The target was a DUF1149 family protein from Lactobacillaceae.

Target sequence: MKIIKGEVSVQAFHYDVESPKADAKTNLNISIEHPDLKGEDGQPLNEEKGKILQVVVPFDIHMENAPFKVSGLIGQVVQPVGFHGEIQDLDAKQVQQLSRPVIEYIETLTYQVTSVTLNHGVSLNFNDNPQFTPNEEVKKLRAEENNKEDNKEDK

Starting minibinder: QKLHVHFFKDKDRLYMTYTDDKDEDKVLKKFKKLFGKYSKKDLKKFKKFLLKIFKKLIGGGGDEIDQ

Predicted complex (target, then binder):
């Protein structure tokens, strides 16, 4: 799939010292959405080449036995050429292709910072394909939270 | 470290998460908590900025050669 890629933007990247004995936790989330293009000033973005998609990735990672943790928010707008389907029509491989540049920024920033702070770079690896589809109970919980009003945090 | 991949879809958004947690309900709550570190206003501002820099890439003079 050919993808027109905007610039990757790092909103936040945090490196914190952490006890190697603290619990390991990895939470990296890829959110893909179709943004509202009609609210832009000037010329609106057109989707003749394909849908314009917004990739937003918050993360909070403490690897097992690591003396540090990394967290932050990185995002990118992409345009998969020829894609005119709905967001829910994307499969796991397509999601990985669309999100790969943002994930690579997380891996690269972590490696570069640890090269300085620890005198050797630490490589994160998020190359694996997703293995499952959400079950009905997760979908039901998701629907119930969406129905509880919009004064909760965004998804 | 062993990572689990969870894939969530709804009508307007798609999520894929890498986590060390197997429980999908807990993963969904952690996912929402992680985004909740950022206010709706800050997320909206960031999302608008991403569109702005993308618009400069494709709209800045009709430069179609390097697709």
């Amino acid at each position: 799939m050919k993808i027109i890629k905007g610039e990757v933007s790092v909103q936040a990247f945090h490196y914190d010292v952490e006890s190697p004995k603290a619990d390991a936790k990895t939470n990296l989330n890829i959110s893909i959405e179709h943004p509202d293009l009609k609210g832009e000033d000037g010329q609106p973005l057109n989707e003749e080449k394909g849908k314009i998609l917004q990739v937003v990735v918050p993360f909070d990672i403490h690897m097992e036995n690591a003396p540090f943790k990394v967290s932050g928010l990185i995002g990118q707008v992409v345009q998969p050429v020829g894609f005119h389907g709905e967001i829910q029509d994307l499969d796991a491989k397509q999601v990985q292709q669309l999100s790969r540049p943002v994930i690579e920024y997380i891996e690269t920033l972590t490696y570069q910072v640890t090269s300085v702070t620890l005198n050797h770079g630490v490589s994160l690896n998020f190359n694996d394909n997703p293995q499952f589809t959400p079950n009905e109970e997760v979908k039901k919980l998701r629907a119930e939270e969406n129905n509880k009003e919009d004064n909760k945090e965004d998804k | 470290q062993k990572l689990h991949v969870h894939f969530f879809k709804d009508k307007d958004r798609l999520y894929m998460t890498y986590t060390d947690d197997k429980d999908e309900d807990k993963v969904l709550k952690k996912f929402k908590k992680l985004f909740g570190k950022y206010s709706k206003k800050d997320l909206k501002k960031f999302k608008k900025f991403l569109l702005k820099i993308f618009k400069k890439l494709i709209g800045g003079g009709g430069d179609e050669i390097d697709q």

All structures and binding effects described here came from computation rather than measurement.

The first trial swapped the binder's Leu28 to Asn, Phe35 to Met, Phe46 to Tyr and Lys47 to Asp. In the first helix, Leu28 had touched target Leu141 and Arg142, and Phe35 target Ser31, Val56 and Pro58. In the second, Phe46 had covered target Ser9, Gln11 and Leu73 through Gly75, while Lys47 formed a salt bridge with target Glu33. The variant was predicted to be strongly affinity-lowering, so the starting design remained the current lead. No reliable complex emerged. Repulsion between Asp47 and target Glu33 was one possible cause.

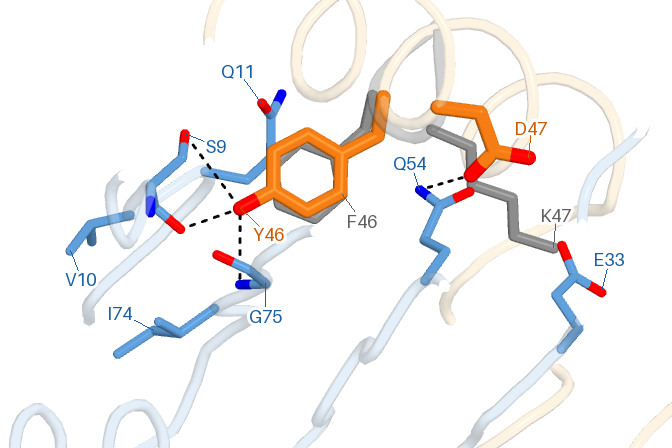
Phe46 to Tyr and Lys47 to Asp near target Ser9 and Glu33, with old side chains gray, new ones orange and target residues blue. These views use one predicted model apiece and draw its polar contacts as dashes; some don't hold up in repeat predictions, and the text doesn't count them.

The second trial combined Leu3 to Met, Arg13 to Lys, Leu28 to Phe and Leu50 to His. These residues had respectively met the target at Thr26 and Phe126, at Glu33, at Leu141 and Arg142, and at Gly75 and Gln76. Predicted binding deteriorated, and the swaps were dropped. The binder could not be placed with confidence, though burying polar histidine against a target strand may have been costly.

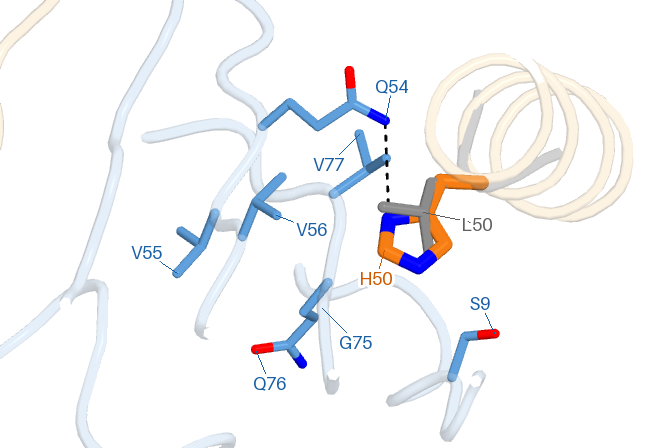
Leu50 to His beside target Gly75 and Gln76.

Next came Lys9 to Ile, Tyr15 to Trp, Lys32 to Asn and Ile58 to His. Lys9 had hydrogen-bonded to the target backbone at Gln88 and Leu90, Tyr15 rested on target Ser31, Lys32 grazed target Arg142, and Ile58 met target Leu45. Predicted affinity was essentially unaltered, and the current lead stood. Ile9 lost the hydrogen bonds, but Trp15 formed one with target Ser31 and His58 with the backbone of target Lys5, perhaps compensating.

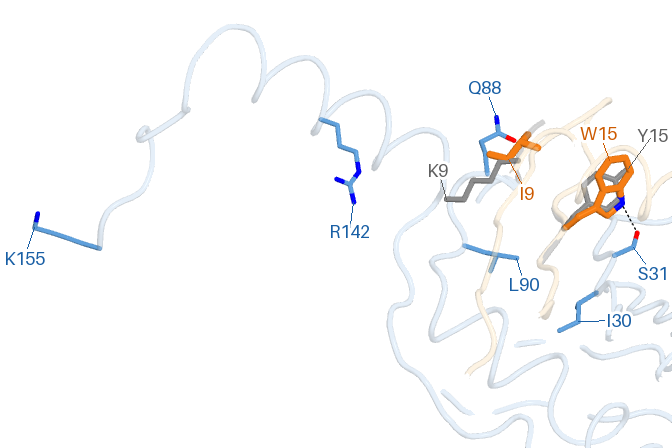
Lys9 to Ile and Tyr15 to Trp near target Gln88, Leu90 and Ser31.

The fourth trial changed Gly36, Lys40 and Leu51 to Arg, and Ile53 to Tyr. Of these helical residues, only Leu51, on target Pro35 and Val77, and Ile53, on target Glu7, had made steady contacts. In this model, the swaps appeared to leave the binder far worse at binding, and they were discarded. With no dependable structure, the cause was uncertain, but arginine would plausibly suit the nonpolar site of Leu51 poorly.

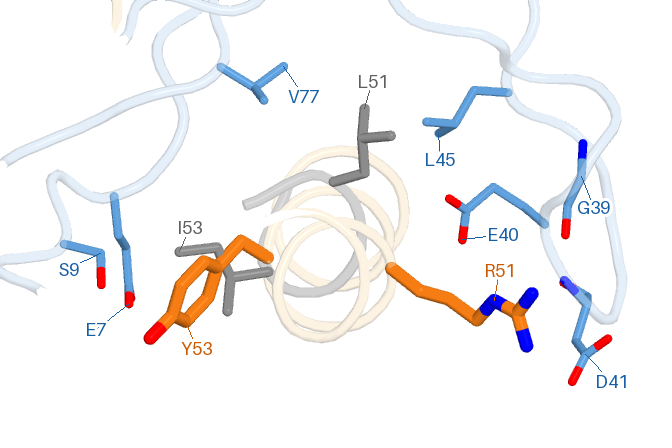
Leu51 to Arg and Ile53 to Tyr, laid onto the earlier design's pose, near target Val77 and Glu7.

Tyr18 to Asp altered a second-strand residue that had paired with target Leu28, leaned on target Phe126 and hydrogen-bonded to target Gln96. The computed verdict was neutral, and tyrosine stayed. Asp18 touched only target Thr26; the contacts did not explain why such losses were tolerated.

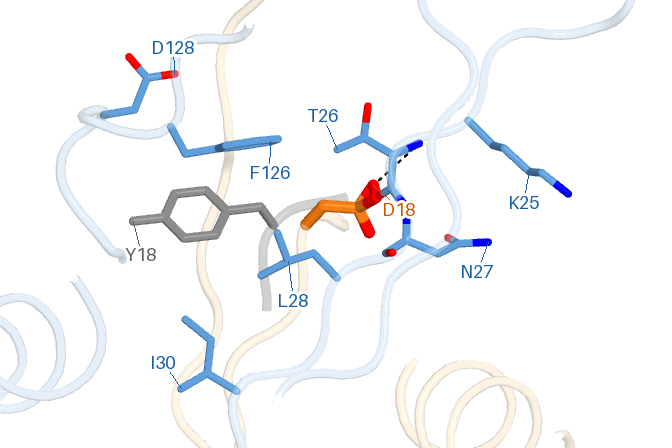
Tyr18 to Asp among target Thr26, Leu28 and Phe126.

Leu3 to Ser shortened a loop residue that had lain against target Thr26 and Phe126. When it came to this swap, predicted binding stayed about where it was, and leucine was retained. Ser3 only brushed target Thr26, suggesting that the hydrophobic contact had contributed little.

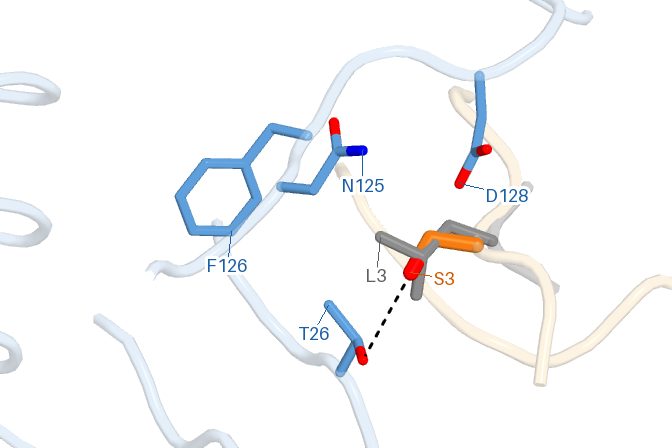
Leu3 to Ser near target Thr26 and Phe126.

The seventh trial joined Leu3 to Phe in that loop with Val5 to Arg, Glu24 to Pro and Lys47 to Leu. Val5 had touched target Pro130, Glu24 had skimmed target Thr133, and Lys47 had paired with target Glu33. The variant was predicted to be affinity-preserving and was not adopted. Phe3 added target Met63 to its contacts, and Arg5 reached target Asp128. Leu47 lost the salt bridge but kept a backbone hydrogen bond to target Gln54, so the charge pair seemed dispensable in this combination.

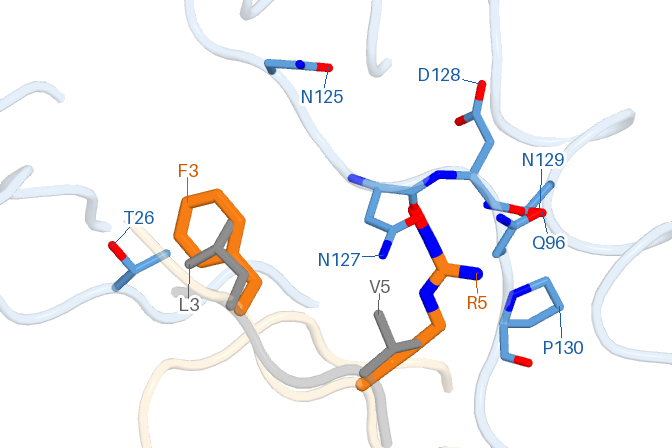
Val5 to Arg and Leu3 to Phe near target Asp128, Pro130 and Thr26.

Phe8 to Ile replaced a first-strand ring that had rested on target Val138. Modelled binding remained comparable, and phenylalanine stayed. Ile8 scarcely reached that valine, implying that the contact mattered little.

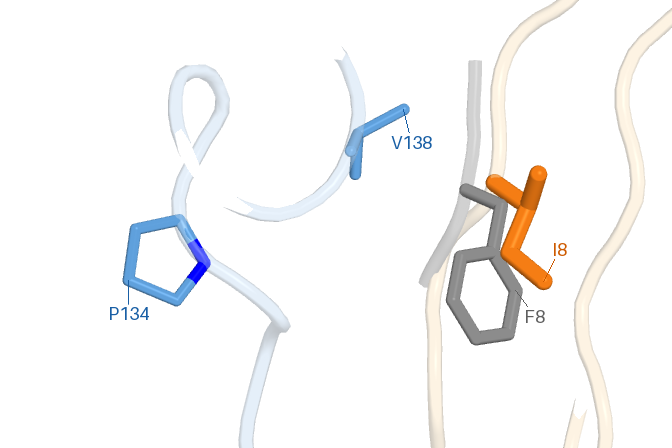
Phe8 to Ile beside target Pro134 and Val138.

Tyr15 to Ile removed the second-strand ring lying on target Ser31. Predicted affinity improved, and the variant became the current lead. Ile15 made only glancing contact with target Ile30 and Ser31, while binder Lys30 settled against target Asn27. Direct contacts hardly explained the gain. Isoleucine, branched at its beta carbon, favors strands and may have steadied this one in a way that tyrosine and tryptophan did not.

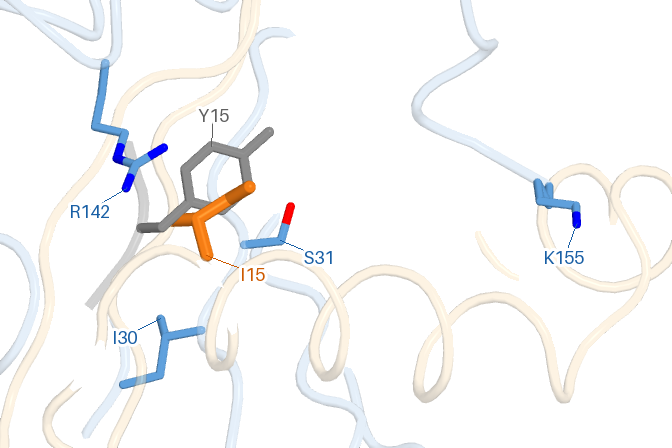
Tyr15 to Ile beside target Ile30 and Ser31.

Phe49 to His changed a second-helix residue that had lain on target Ser9. In this model, the binder appeared no better or worse at binding, and the swap was set aside. His49 hydrogen-bonded to the same serine, perhaps an even exchange for the lost packing.

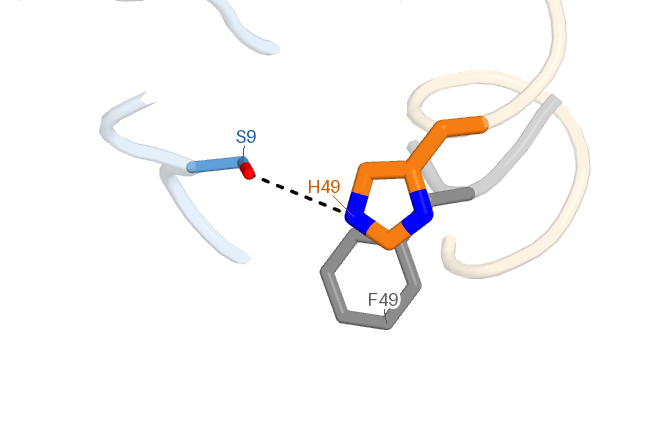
Phe49 to His beside target Ser9.

The eleventh trial swapped Lys40 to Met, Phe46 to Asn, Leu51 to Ser and Leu57 to Tyr along the second helix. Lys40 had lacked a steady partner and Leu57 had grazed target Ile4 through Gly6, whereas Phe46 covered the patch around target Ile74 and Leu51 met target Pro35 and Val77. The computed verdict was a large loss, and the current lead stood. No trustworthy pose resulted. Putting small polar groups at positions 46 and 51 probably removed useful hydrophobic burial, although neither swap was isolated.

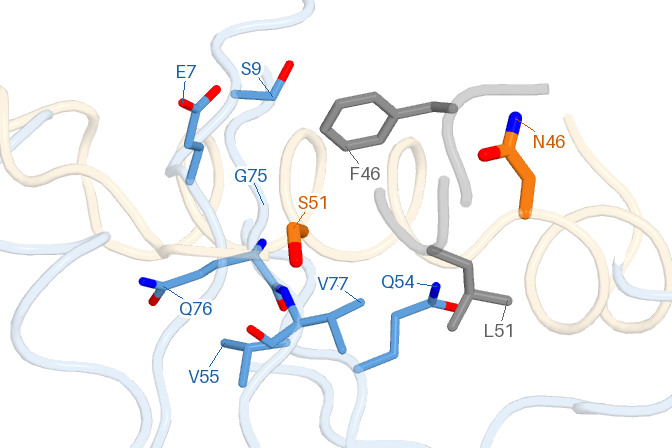
Leu51 to Ser and Phe46 to Asn, laid onto the earlier design's pose, near target Ser9, Gly75 and Val77.

Phe35 to Ala stripped the first helix of a ring that had contacted target Ser31, Val56 and Pro58. Predicted binding stayed roughly where it was, and the swap was not kept. Ala35 had no lasting target contact, so the ring's packing appeared inessential.

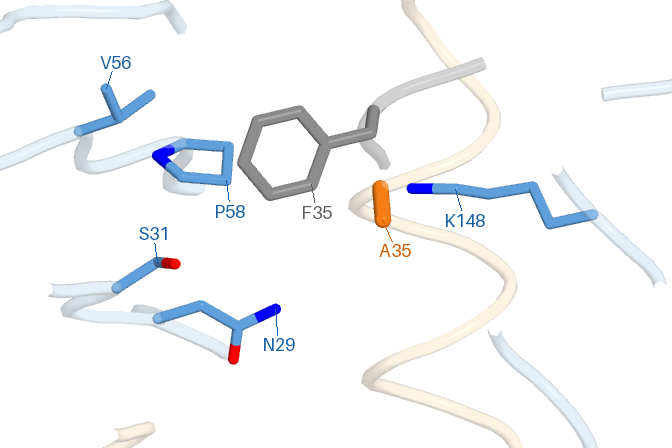
Phe35 to Ala near target Ser31, Val56 and Pro58.

Asp12 to Phe was paired with Ile58 to Thr. Asp12, in the loop between the strands, had lightly touched target Ile32 through His34 and Ile87, while Ile58 met target Leu45. The variant was predicted to be strongly affinity-lowering and was rejected. The binder shifted, leaving Phe12 near target Asn125, Asp128 and Pro130 and Thr58 on target Ile4, while Lys9 lost its bond to target Gln88. Aspartate often suits tight turns, so replacing it may have disturbed the hairpin.

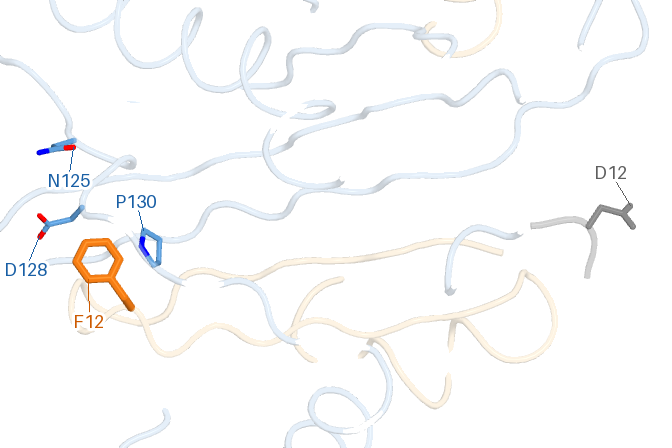
Asp12 to Phe, with the old binder laid onto the new pose, near target Asn125, Asp128 and Pro130.

The following trial combined Glu24 to Asn, Lys40 to Met, Phe46 to Tyr and Lys47 to Arg. In the current lead, Glu24 touched target Val138 and formed a salt bridge with target Arg142, Lys40 had no regular partner, Phe46 covered its patch around target Ile74, and Lys47 paired with target Glu33. Predicted binding deteriorated sharply, and nothing was carried forward. Tyr46 added hydrogen bonds to the target backbone at Ser9 and Gly75, and Arg47 kept its salt bridge, but Asn24 only grazed target Thr133. The lost charge pair or the cost of burying a hydroxyl might have outweighed the new bonds.

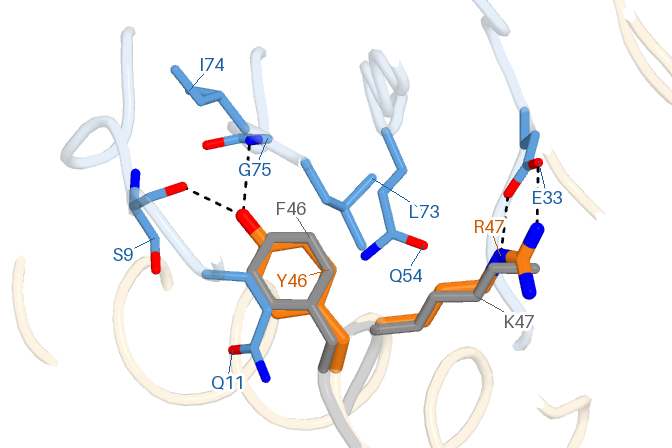
Phe46 to Tyr and Lys47 to Arg among target Ser9, Glu33, Gln54 and Gly75.

Leu14 to Val came with Phe49 to Tyr. Leu14, in the second strand, had paired its backbone with target Ile32 and set its side chain against target Ile87 and Val95; Phe49 lay on target Ser9. Predicted affinity improved greatly, and both swaps entered the current lead. Val14 preserved those contacts and added target Leu90, Tyr49 stayed on the serine, and binder Leu50 gained target Gln54. Valine's preference for strands may have helped, though its share could not be separated from that of Tyr49.

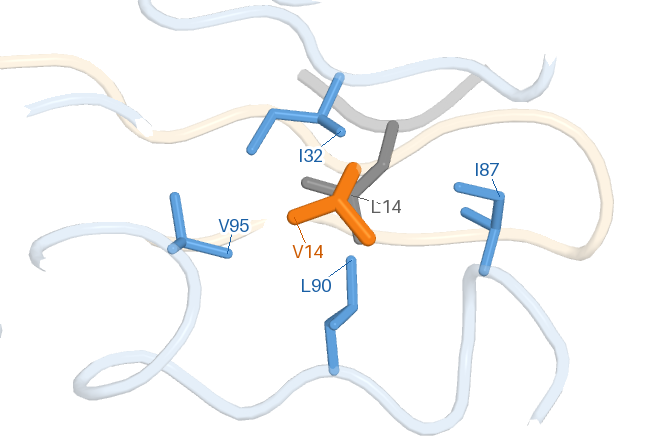
Leu14 to Val among target Ile32, Ile87, Leu90 and Val95.

The sixteenth trial swapped Lys2 to Thr, His4 to Tyr, Thr19 to Ser and Phe35 to Tyr. Lys2 had made no steady contact, His4 had brushed target Gln131, Thr19 had hydrogen-bonded to the backbone of target Thr26, and Phe35 had rested on target Ser31, Val56 and Pro58. In this model, the binder appeared better at binding, and all four swaps joined the current lead. Thr2 and Tyr4 touched the target only lightly, and Ser19 kept its bond. Tyr35 stayed on target Val56 and Pro58 while hydrogen-bonding to target Glu33. A hydroxyl meeting a carboxylate was a plausible contributor, but was never tested alone.

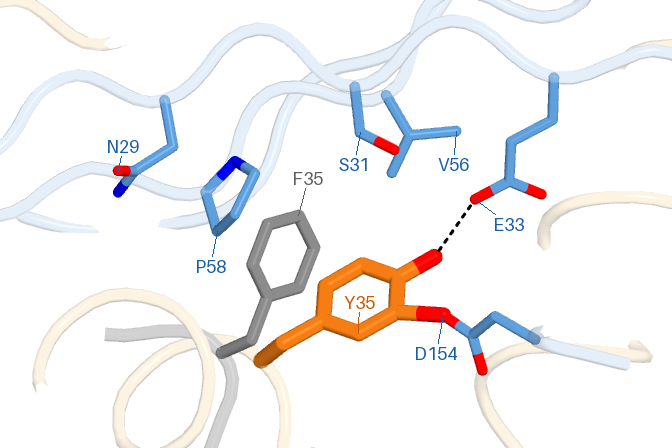
Phe35 to Tyr near target Glu33, Val56 and Pro58.

Tyr38 to Met altered the loop between the helices, where the ring had leaned on target Leu73. The computed verdict was a loss, so tyrosine stayed. Met38 touched target Pro58 and Leu73, but binder Leu34 lost target Phe59 and Asp60, and binder Lys30 lost target Asn27. The rigid ring may have helped seat the first helix.

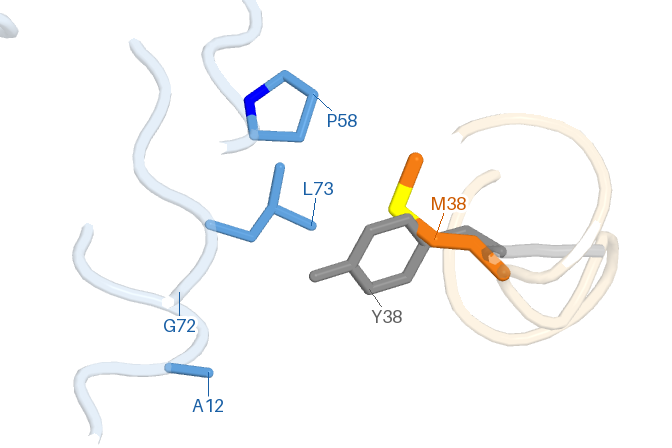
Tyr38 to Met beside target Pro58 and Leu73.

Phe54 to Tyr was tried with Asp63 to Glu. Phe54, in the second helix, had nestled among target Ile4 through Gly6, Ile52, Val77 and Gln79, while Asp63 in the tail had no stable partner. For this pair, predicted binding stayed about where it was, and neither was kept. Glu63 remained unengaged. Tyr54 traded target Ile52 for Leu45 and hydrogen-bonded to target Gln79, suggesting that the site accepted either ring.

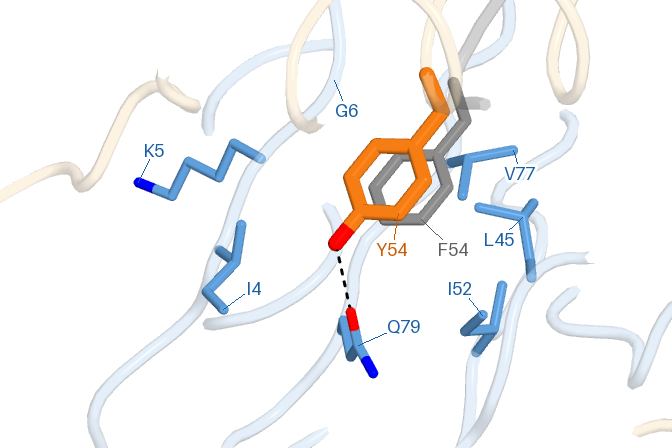
Phe54 to Tyr among target Ile4, Leu45, Ile52, Val77 and Gln79.

Leu3 to Met, now alone, revisited the loop contact with target Thr26 and Phe126. The variant was predicted to be affinity-preserving, leaving the current lead in place. Met3 exchanged target Phe126 for Met63, consistent with a permissive position.

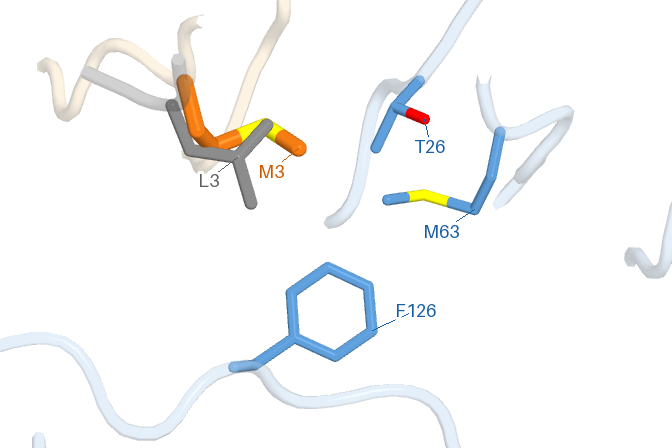
Leu3 to Met near target Thr26, Met63 and Phe126.

The best design was therefore that of the sixteenth trial, carrying Thr2, Tyr4, Val14, Ile15, Ser19, Tyr35 and Tyr49. Its interface was modelled with confidence, and it was predicted to bind far better than the starting design.

Final sequence: QTLYVHFFKDKDRVIMTYSDDKDEDKVLKKFKKLYGKYSKKDLKKFKKYLLKIFKKLIGGGGDEIDQ

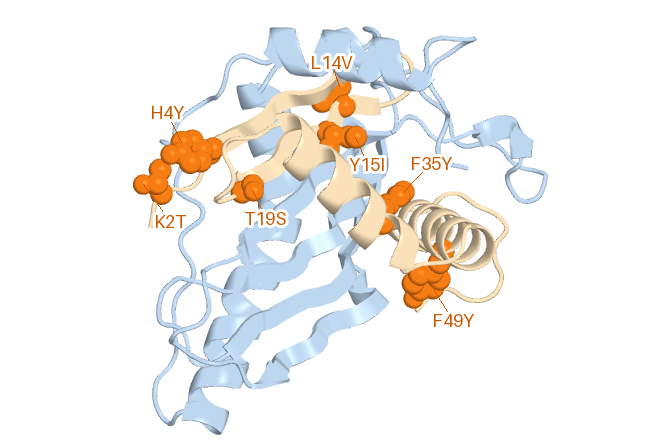
The whole final complex, with the target pale blue, the binder pale orange and side chains that differ from the start as orange spheres.

The predictions favored a binder that paired one strand with the target and laid a hydrophobic helix across its sheet. Binder positions 14, 16, 18 and 20 supplied backbone hydrogen bonds to target Ile32, Ile30, Leu28 and Thr26, with a beta-branched side chain preferred at 15 and, alongside Tyr49, at 14. On the second helix, the favored designs kept Phe46, Leu50, Leu51 and an aromatic ring at 54. They also kept Tyr38 against target Leu73, and the best placed Tyr35 within hydrogen-bonding reach of target Glu33. Binder positions 3 and 8 were forgiving.

The predictions disfavored methionine at binder position 38, along with combinations that put polar or charged groups at 46, 50 or 51, an acid at 47, or a bulky ring at 12. Added hydrogen bonds alone were no assurance of better predicted binding.